The binder covered a stretch of β-sheet and its flanking loops on a BFN domain-containing protein from Chlamydiota. Along this surface, nonpolar and aromatic side chains lay among polar and charged ones.

Target sequence: MSDLLSIKCYKVLQTRSYTVVTLGNNDKKFAIYTEPAIGKTMQMHLTETENPRPLTHDLMNMAFSGFGIKIKKVIINDVQDTVYFARIFFEQQIGDKKEIVEIDARPSDCLTLALIKDVPVFCTKEVMEKAVAVSE

Starting binder sequence: HPMTLKELIAELKARNARLEKLVEMRRNGEISKEKLVSALQEGKKLAVKIMENATPETKDAVDDVVDKFLSIKSQVGPEQ

Predicted starting complex, target first:
């Protein structure tokens, strides 16, 4: 629990076929790759450019808001052979109770939602130690 | 004196050719998983550097070599 490191998204770089997302903190940055369509969305939100058309992640967030669901945090919690894994934490208010749901999901989806809603992002200490630094 | 973008692209092209052989050797059990993963991580560092230095004039060449790298990388540990 106390081994979480706060990280942010520094860059979203694209090719014709892939997206590369640079994450980390001042001490170390690492990269993940994902599909190009989601990268365009991430890049627009990261640079605060003109909002895209309502897309899947926007629709999801509208549905979450309609049901009183908040995104609490995203954790990049594992890396296996260059493949990263993420968990996203939701909180729902039902009457006077709050429920927490943790879901394993693709890092790209978790990060996109986090960028749209300005949600805190973390990685585990183990992930930061295993990640190979990329030069900034 | 730092490498030019043209030199970085040439280096990744050479690494891509070697990586294709390493992937095949890994499939045949001829090298360790750790050796292949290390080579991919080195290639990723170079690919990110190349992408960071791309210009509109070089974009096609950058995309060609980086997409090849990422295609090779995607062959390692596909989702089941």
């Amino acid at each position: 629990m106390s081994d979480l490191l706060s990280i942010k998204c520094y860059k979203v770089l694209q090719t014709r076929s892939y997206t590369v997302v640079t994450l980390g903190n001042n001490d170390k940055k690492f990269a993940i790759y994902t599909e190009p369509a989601i990268g365009k969305t991430m890049q627009m939100h990261l640079t605060e450019t003109e909002n895209p058309r309502p897309l899947t992640h926007d629709l999801m967030n509208m549905a979450f808001s309609g049901f009183g669901i908040k995104i609490k945090k995203v954790i990049i919690n594992d890396v296996q052979d260059t493949v990263y894994f993420a968990r996203i934490f939701f909180e729902q208010q039902i009457g006077d109770k709050k429920e927490i749901v943790e879901i394993d999901a693709r890092p790209s989806d978790c990060l996109t939602l986090a960028l749209i809603k300005d949600v805190p992002v973390f990685c585990t200490k183990e992930v930061m130690e295993k990640a190979v630094a990329v030069s900034e | 004196h730092p490498m030019t973008l043209k030199e970085l692209i040439a280096e990744l092209k050479a690494r891509n050719a070697r990586l294709e052989k390493l992937v095949e050797m890994r499939r045949n059990g001829e090298i360790s998983k750790e050796k292949l993963v290390s080579a991919l991580q080195e290639g990723k560092k170079l690919a990110v550097k190349i992408m960071e230095n791309a210009t509109p004039e070089t974009k096609d060449a950058v995309d060609d070599v980086v997409d090849k790298f990422l295609s090779i990388k995607s062959q390692v540990g596909p989702e089941q």

The binder, an 80-residue miniprotein, met the target through its second and third helices. All structures and binding outcomes here were computed rather than measured. Each candidate carried substitutions in the binder and was compared with the baseline, the best design up to that point.

## Candidate 1

The substitution was D to E at position 67, in helix 3, where the aspartate hydrogen-bonded to target T15 and to both the side chain and backbone of S17. The predicted binding verdict was strongly unfavorable. No reliable bound arrangement emerged. Since the charge was preserved, the extra methylene probably pushed the carboxylate out of register with the loop.

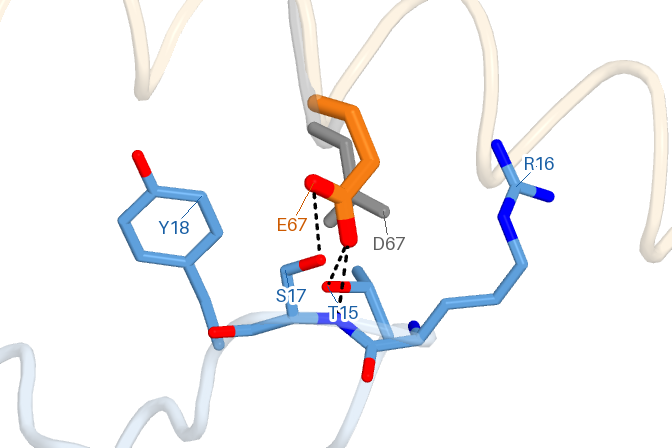
D to E at position 67, with the old side chain gray, the new one orange, and target T15, R16, S17 and Y18 blue. Each close-up shows one of several predicted models, with close polar atoms joined by dashes; the text goes by what most predictions agree on, which may be fewer bonds.

## Candidate 2

K to E at position 59 accompanied D to L at position 67. The lysine, also in helix 3, had hydrogen-bonded to the backbone of target Q14, and the aspartate to T15 and S17. According to the model, the pair likely diminished binding greatly. The binder could not be placed with confidence. Neither replacement could reproduce the old hydrogen bonds, so either may have contributed.

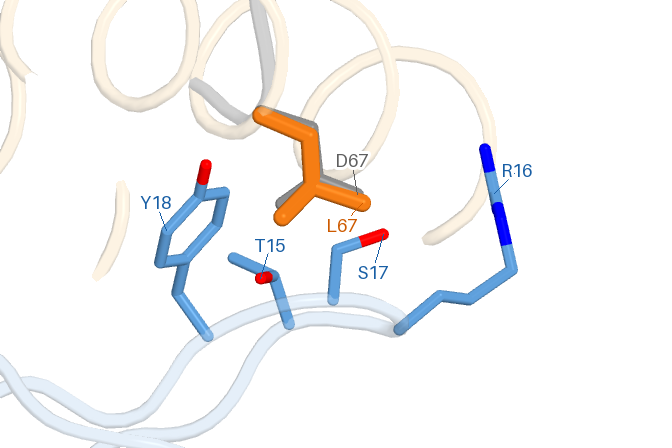
D to L at position 67, overlaid on the earlier pose beside target T15 through Y18.

## Candidate 3

Q to I at position 41 replaced a helix 2 glutamine resting against target V132. Grafting it onto the baseline left the predicted grip about the same. Isoleucine touched the same valine, so added hydrophobicity apparently offered little here. Elsewhere, binder E79 gained a salt bridge to target R106 and binder K73 lost a hydrogen bond. The substitution was not kept.

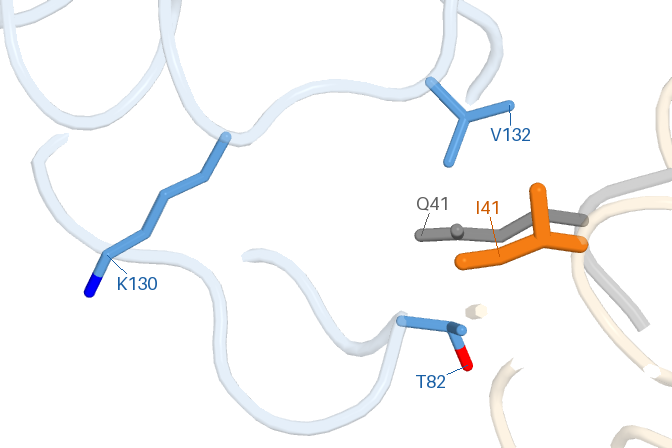
Q to I at position 41, near target T82, K130 and V132.

## Candidate 4

D to K at position 67 exchanged the partner of target T15 and S17 for a long, positive side chain. The computed binding call was a large loss. The model found no convincing pose, plausibly because lysine cannot accept hydrogen bonds as aspartate does.

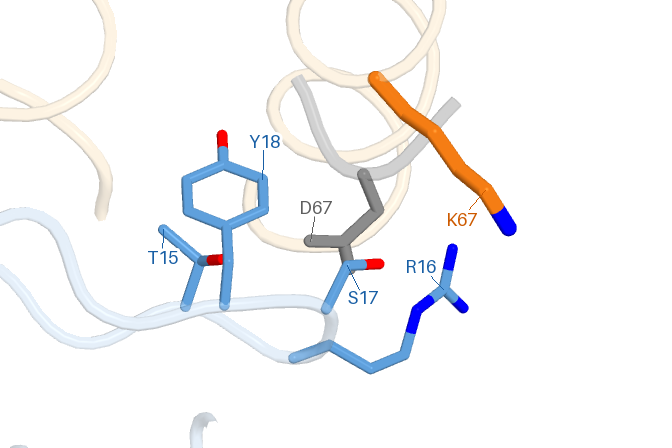
D to K at position 67, beside target T15 through Y18.

## Candidate 5

E to R at position 52 reversed a helix 2 charge that had formed a salt bridge with target K11. For this variant, predicted binding strength shrank sharply. Its placement was uncertain, but repulsion between arginine and the target lysine was a reasonable explanation.

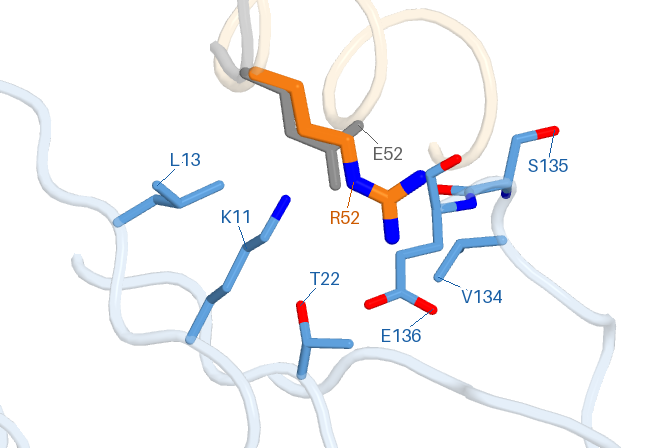
E to R at position 52, overlaid on the earlier pose near target K11, S135 and E136.

## Candidate 6

E to K at position 52 put a different positive residue in place of the partner of target K11. This binder was a weaker predicted hit than the baseline. The new lysine lay against target E136, while the binder's tail picked up contacts with target I32, Y33 and V83. The nearby acid may have softened the charge reversal without making up for the salt bridge.

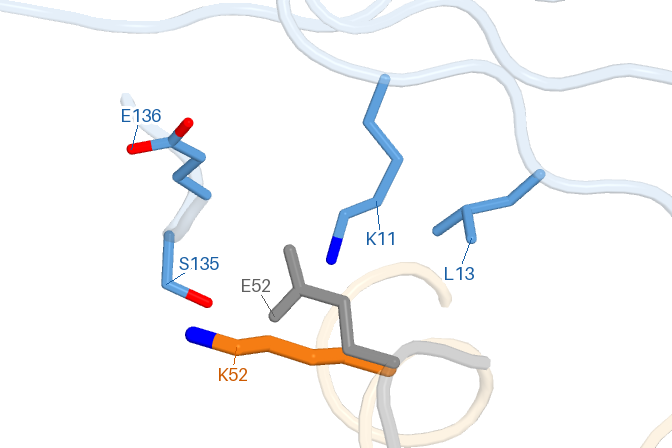
E to K at position 52, among target K11, L13, S135 and E136.

## Candidate 7

D to P at position 67 came with S to V at position 71. The aspartate had engaged target T15 and S17, whereas the serine only grazed Y18. Looking at the pair, the modelled verdict was heavily unfavorable. No dependable complex resulted. Proline lacks the carboxylate and tends to disrupt helices, making it the likelier cause, although valine was not tested alone.

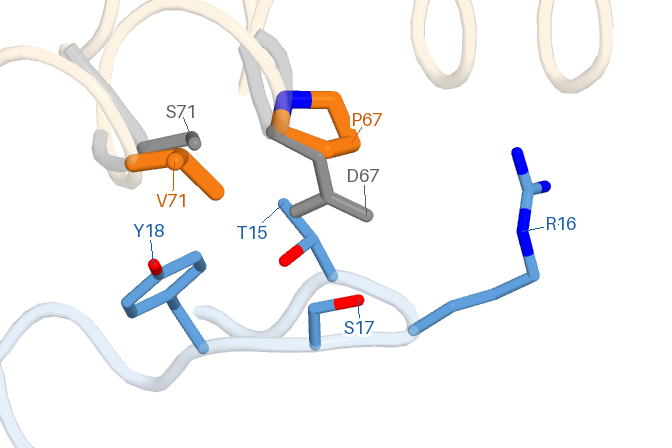
D to P at position 67 and S to V at position 71, overlaid on the earlier pose beside target T15 through Y18.

## Candidate 8

K to Y at position 45 changed a helix 2 residue lying against target V132. From what the model said, it likely enhanced binding. Tyrosine settled on target V134, where its ring probably offered a better nonpolar surface than lysine could. In the tail, binder Q80 also gained contact with target I32 and a backbone hydrogen bond to Y33. This candidate replaced the starting design as the baseline.

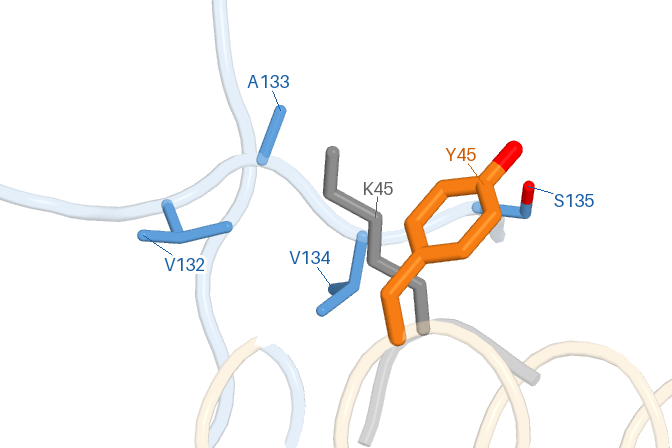
K to Y at position 45, alongside target V132 through S135.

## Candidate 9

D to Q at position 64 neutralized a helix 3 residue salt-bridged to target R16. Adding it to the baseline greatly loosened the predicted grip. No trustworthy pose remained, suggesting that this charge mattered even with binder D60 and D63 still available to the arginine.

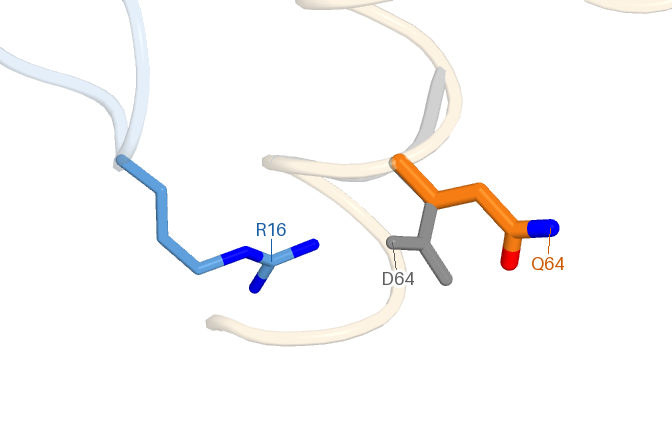
D to Q at position 64, overlaid on the earlier pose next to target R16.

## Candidate 10

Q to N at position 41 was combined with E to M at position 52. In this baseline, the glutamine touched target T82 and V132, and the glutamate touched S135. The predicted call was a heavy loss. The complex was too uncertain to inspect. Removing an acid near target K11 might have been responsible, but this pair alone could not establish that.

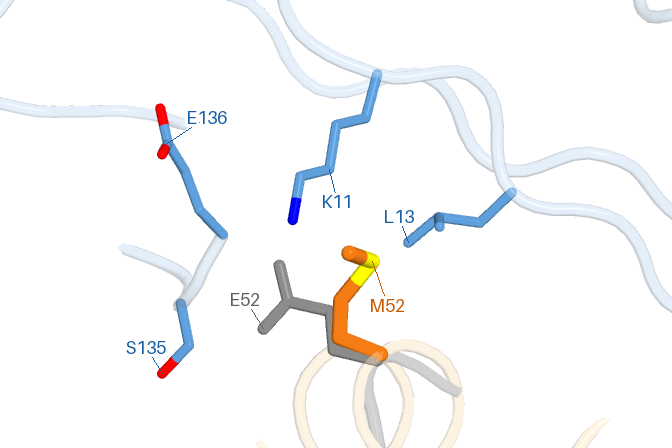
E to M at position 52, overlaid on the earlier pose near target K11, L13, S135 and E136.

## Candidate 11

M to L at position 51 altered a helix 2 side chain nestled among target L13, Q14, T15 and V20. Predicted binding strength persisted at about the same level. Leucine reached all of these except Q14, although the binder's tail lost some contacts. A similarly sized nonpolar residue apparently sufficed, and the baseline kept methionine.

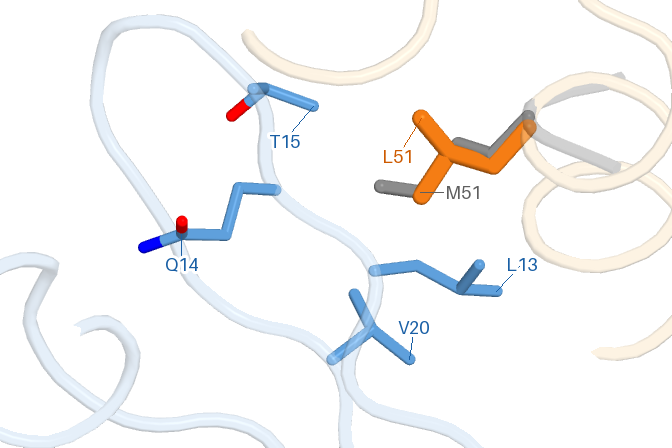
M to L at position 51, facing target L13, Q14, T15 and V20.

## Candidate 12

Q to N at position 80 shortened the binder's terminal residue, which had packed against target I32, V83, Y84 and P107 and hydrogen-bonded to Y33, Y84 and S108. The result was a weaker computed hit than the baseline. Asparagine retained only the bonds from its backbone to target S108, and binder G77 lost its bond to target Y33. Glutamine's extra reach probably helped seat the tail.

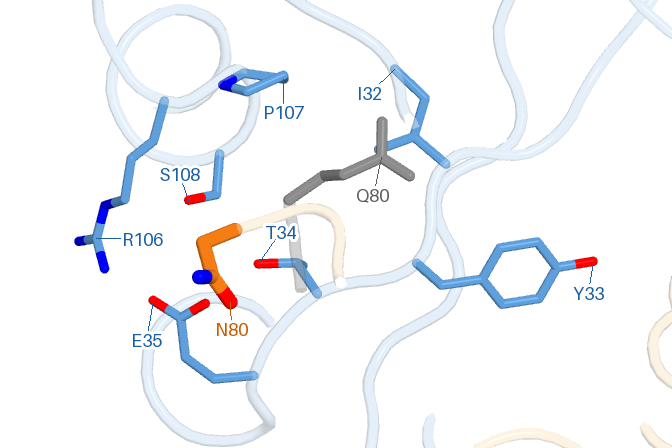
Q to N at position 80, near target I32, Y33, P107 and S108.

## Candidate 13

E to V at position 52 was paired with D to E at position 63. The old glutamate touched target S135, while the helix 3 aspartate lay against T15 and held R16 by both charge and a hydrogen bond to its backbone. The predicted verdict was strongly unfavorable. The model gave no credible placement. Lost charge at one position or excess length at the other could each have explained it.

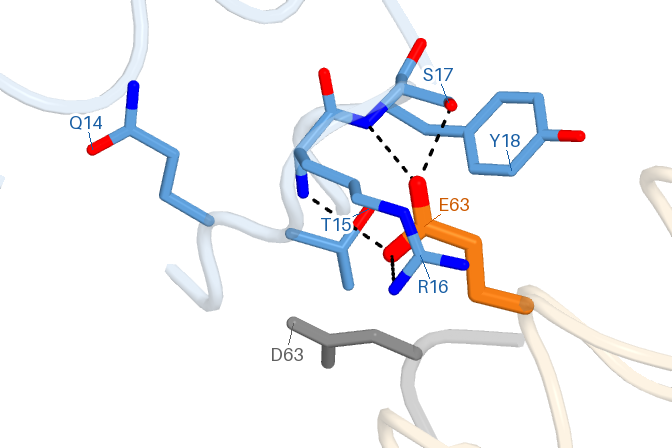
D to E at position 63, beside target Q14 through Y18.

## Candidate 14

Q to N at position 41, now alone, shortened the amide touching target T82 and V132. By the model's account, it likely enhanced binding. Asparagine kept only the V132 contact, while binder K44 gave up a hydrogen bond to target A31 and reached T82. These contacts did not clearly explain the gain. The candidate became the baseline, and its result implicated methionine at position 52 in candidate 10.

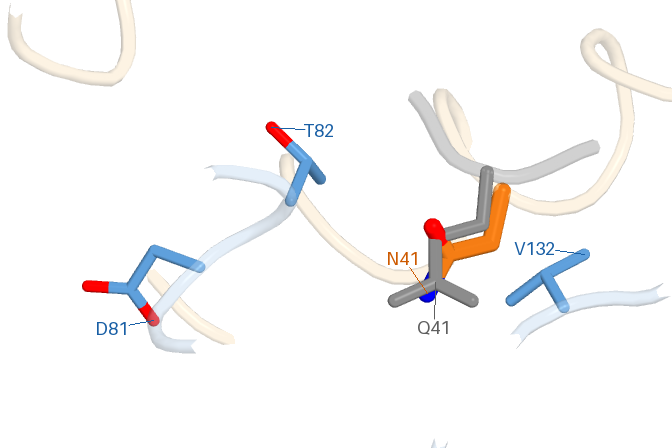
Q to N at position 41, near target D81, T82 and V132.

## Candidate 15

K to F at position 44, in helix 2, came with E to P at position 79, in the tail. The lysine had leaned on target T82 and V132, and the glutamate had merely brushed T34, E35 and R106. Grafting both onto the baseline improved its predicted grip. Phenylalanine covered target V20 and A31, proline met Y33 and T34, and binder S74 also engaged target Y33. Nonpolar burial and a stiffer tail were both plausible reasons, though neither was isolated. Both substitutions were carried forward.

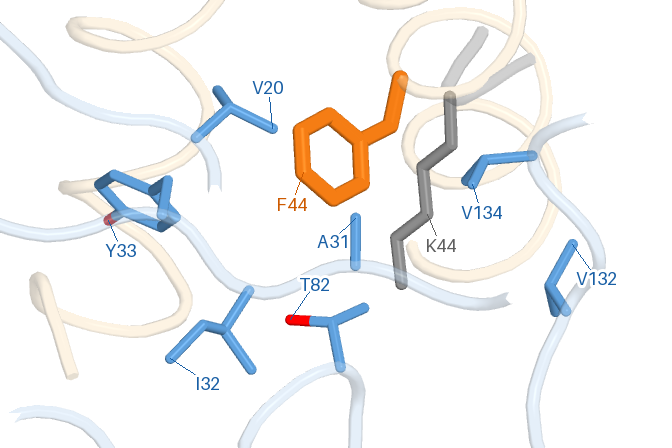
K to F at position 44, among target V20, A31, Y33, T82 and V132.

## Candidate 16

L to A at position 70 trimmed a helix 3 side chain that contacted target Y18 and Y33. The modelled call was a large loss. Alanine reached only Y18, and the links from binder S74 to target Y33 and from binder E52 to target K11 disappeared. New packing by helix 2 apparently could not replace a leucine spanning both rings.

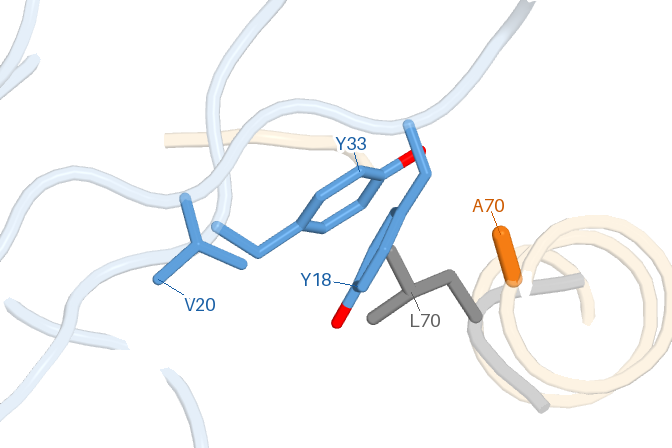
L to A at position 70, opposite target Y18, V20 and Y33.

## Candidate 17

M to Q at position 51 was joined by D to F at position 60. The methionine had sat among target L13, Q14, T15 and V20, and the helix 3 aspartate had paired with R16. For this variant, expected binding strength shrank. Glutamine still touched target L13 and V20 and hydrogen-bonded to the L13 backbone, but phenylalanine found no stable partner, and binder D63 also lost target R16. A disturbed charge cluster, a polar group on a nonpolar patch, or both may have been responsible.

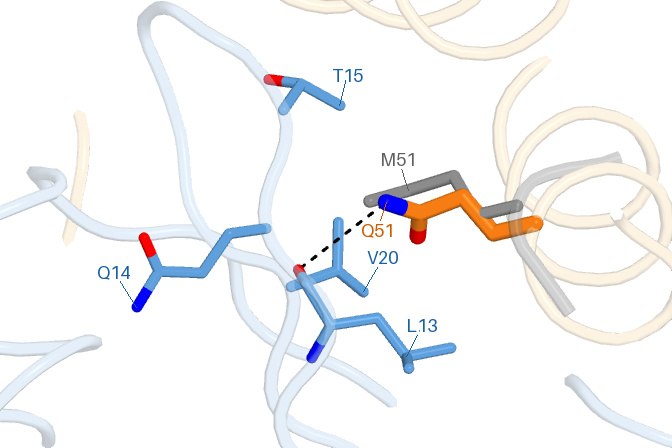
M to Q at position 51, facing target L13, Q14, T15 and V20.

## What the predictions favored

The best design was candidate 15, predicted to bind far better than the start. It carried Q to N at position 41, K to F at position 44, K to Y at position 45 and E to P at position 79.

Its sequence: HPMTLKELIAELKARNARLEKLVEMRRNGEISKEKLVSALNEGFYLAVKIMENATPETKDAVDDVVDKFLSIKSQVGPPQ

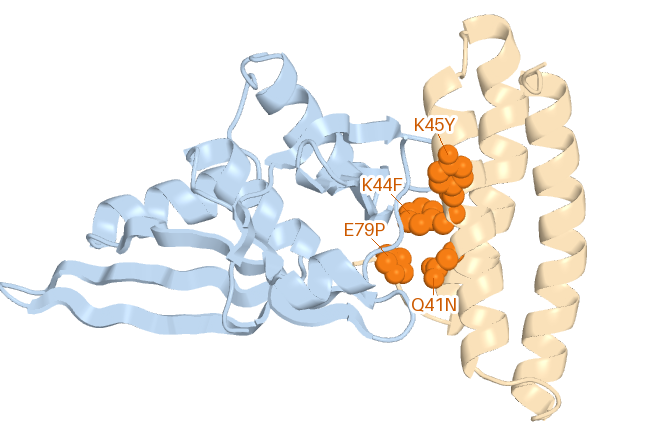
The whole final complex, with the target pale blue, the binder pale orange and side chains differing from the start as orange spheres.

In helix 3, the predictions favored aspartates at positions 60, 63, 64 and 67, facing the target loop from T15 to S17. Single substitutions supported this at 64 and 67, and at 67 even glutamate was poorly tolerated. Position 70 called for enough nonpolar bulk to span target Y18 and Y33.

In helix 2, they favored asparagine at 41, tyrosine at 45, methionine or leucine at 51, and glutamate at 52 near target K11. Phenylalanine at 44 was favored jointly with proline at 79 in the tail, which did best ending in glutamine at 80. The changes to avoid were replacing the aspartate at 67, neutralizing 64, placing a positive charge at 52, and shortening the side chain at 70 or 80.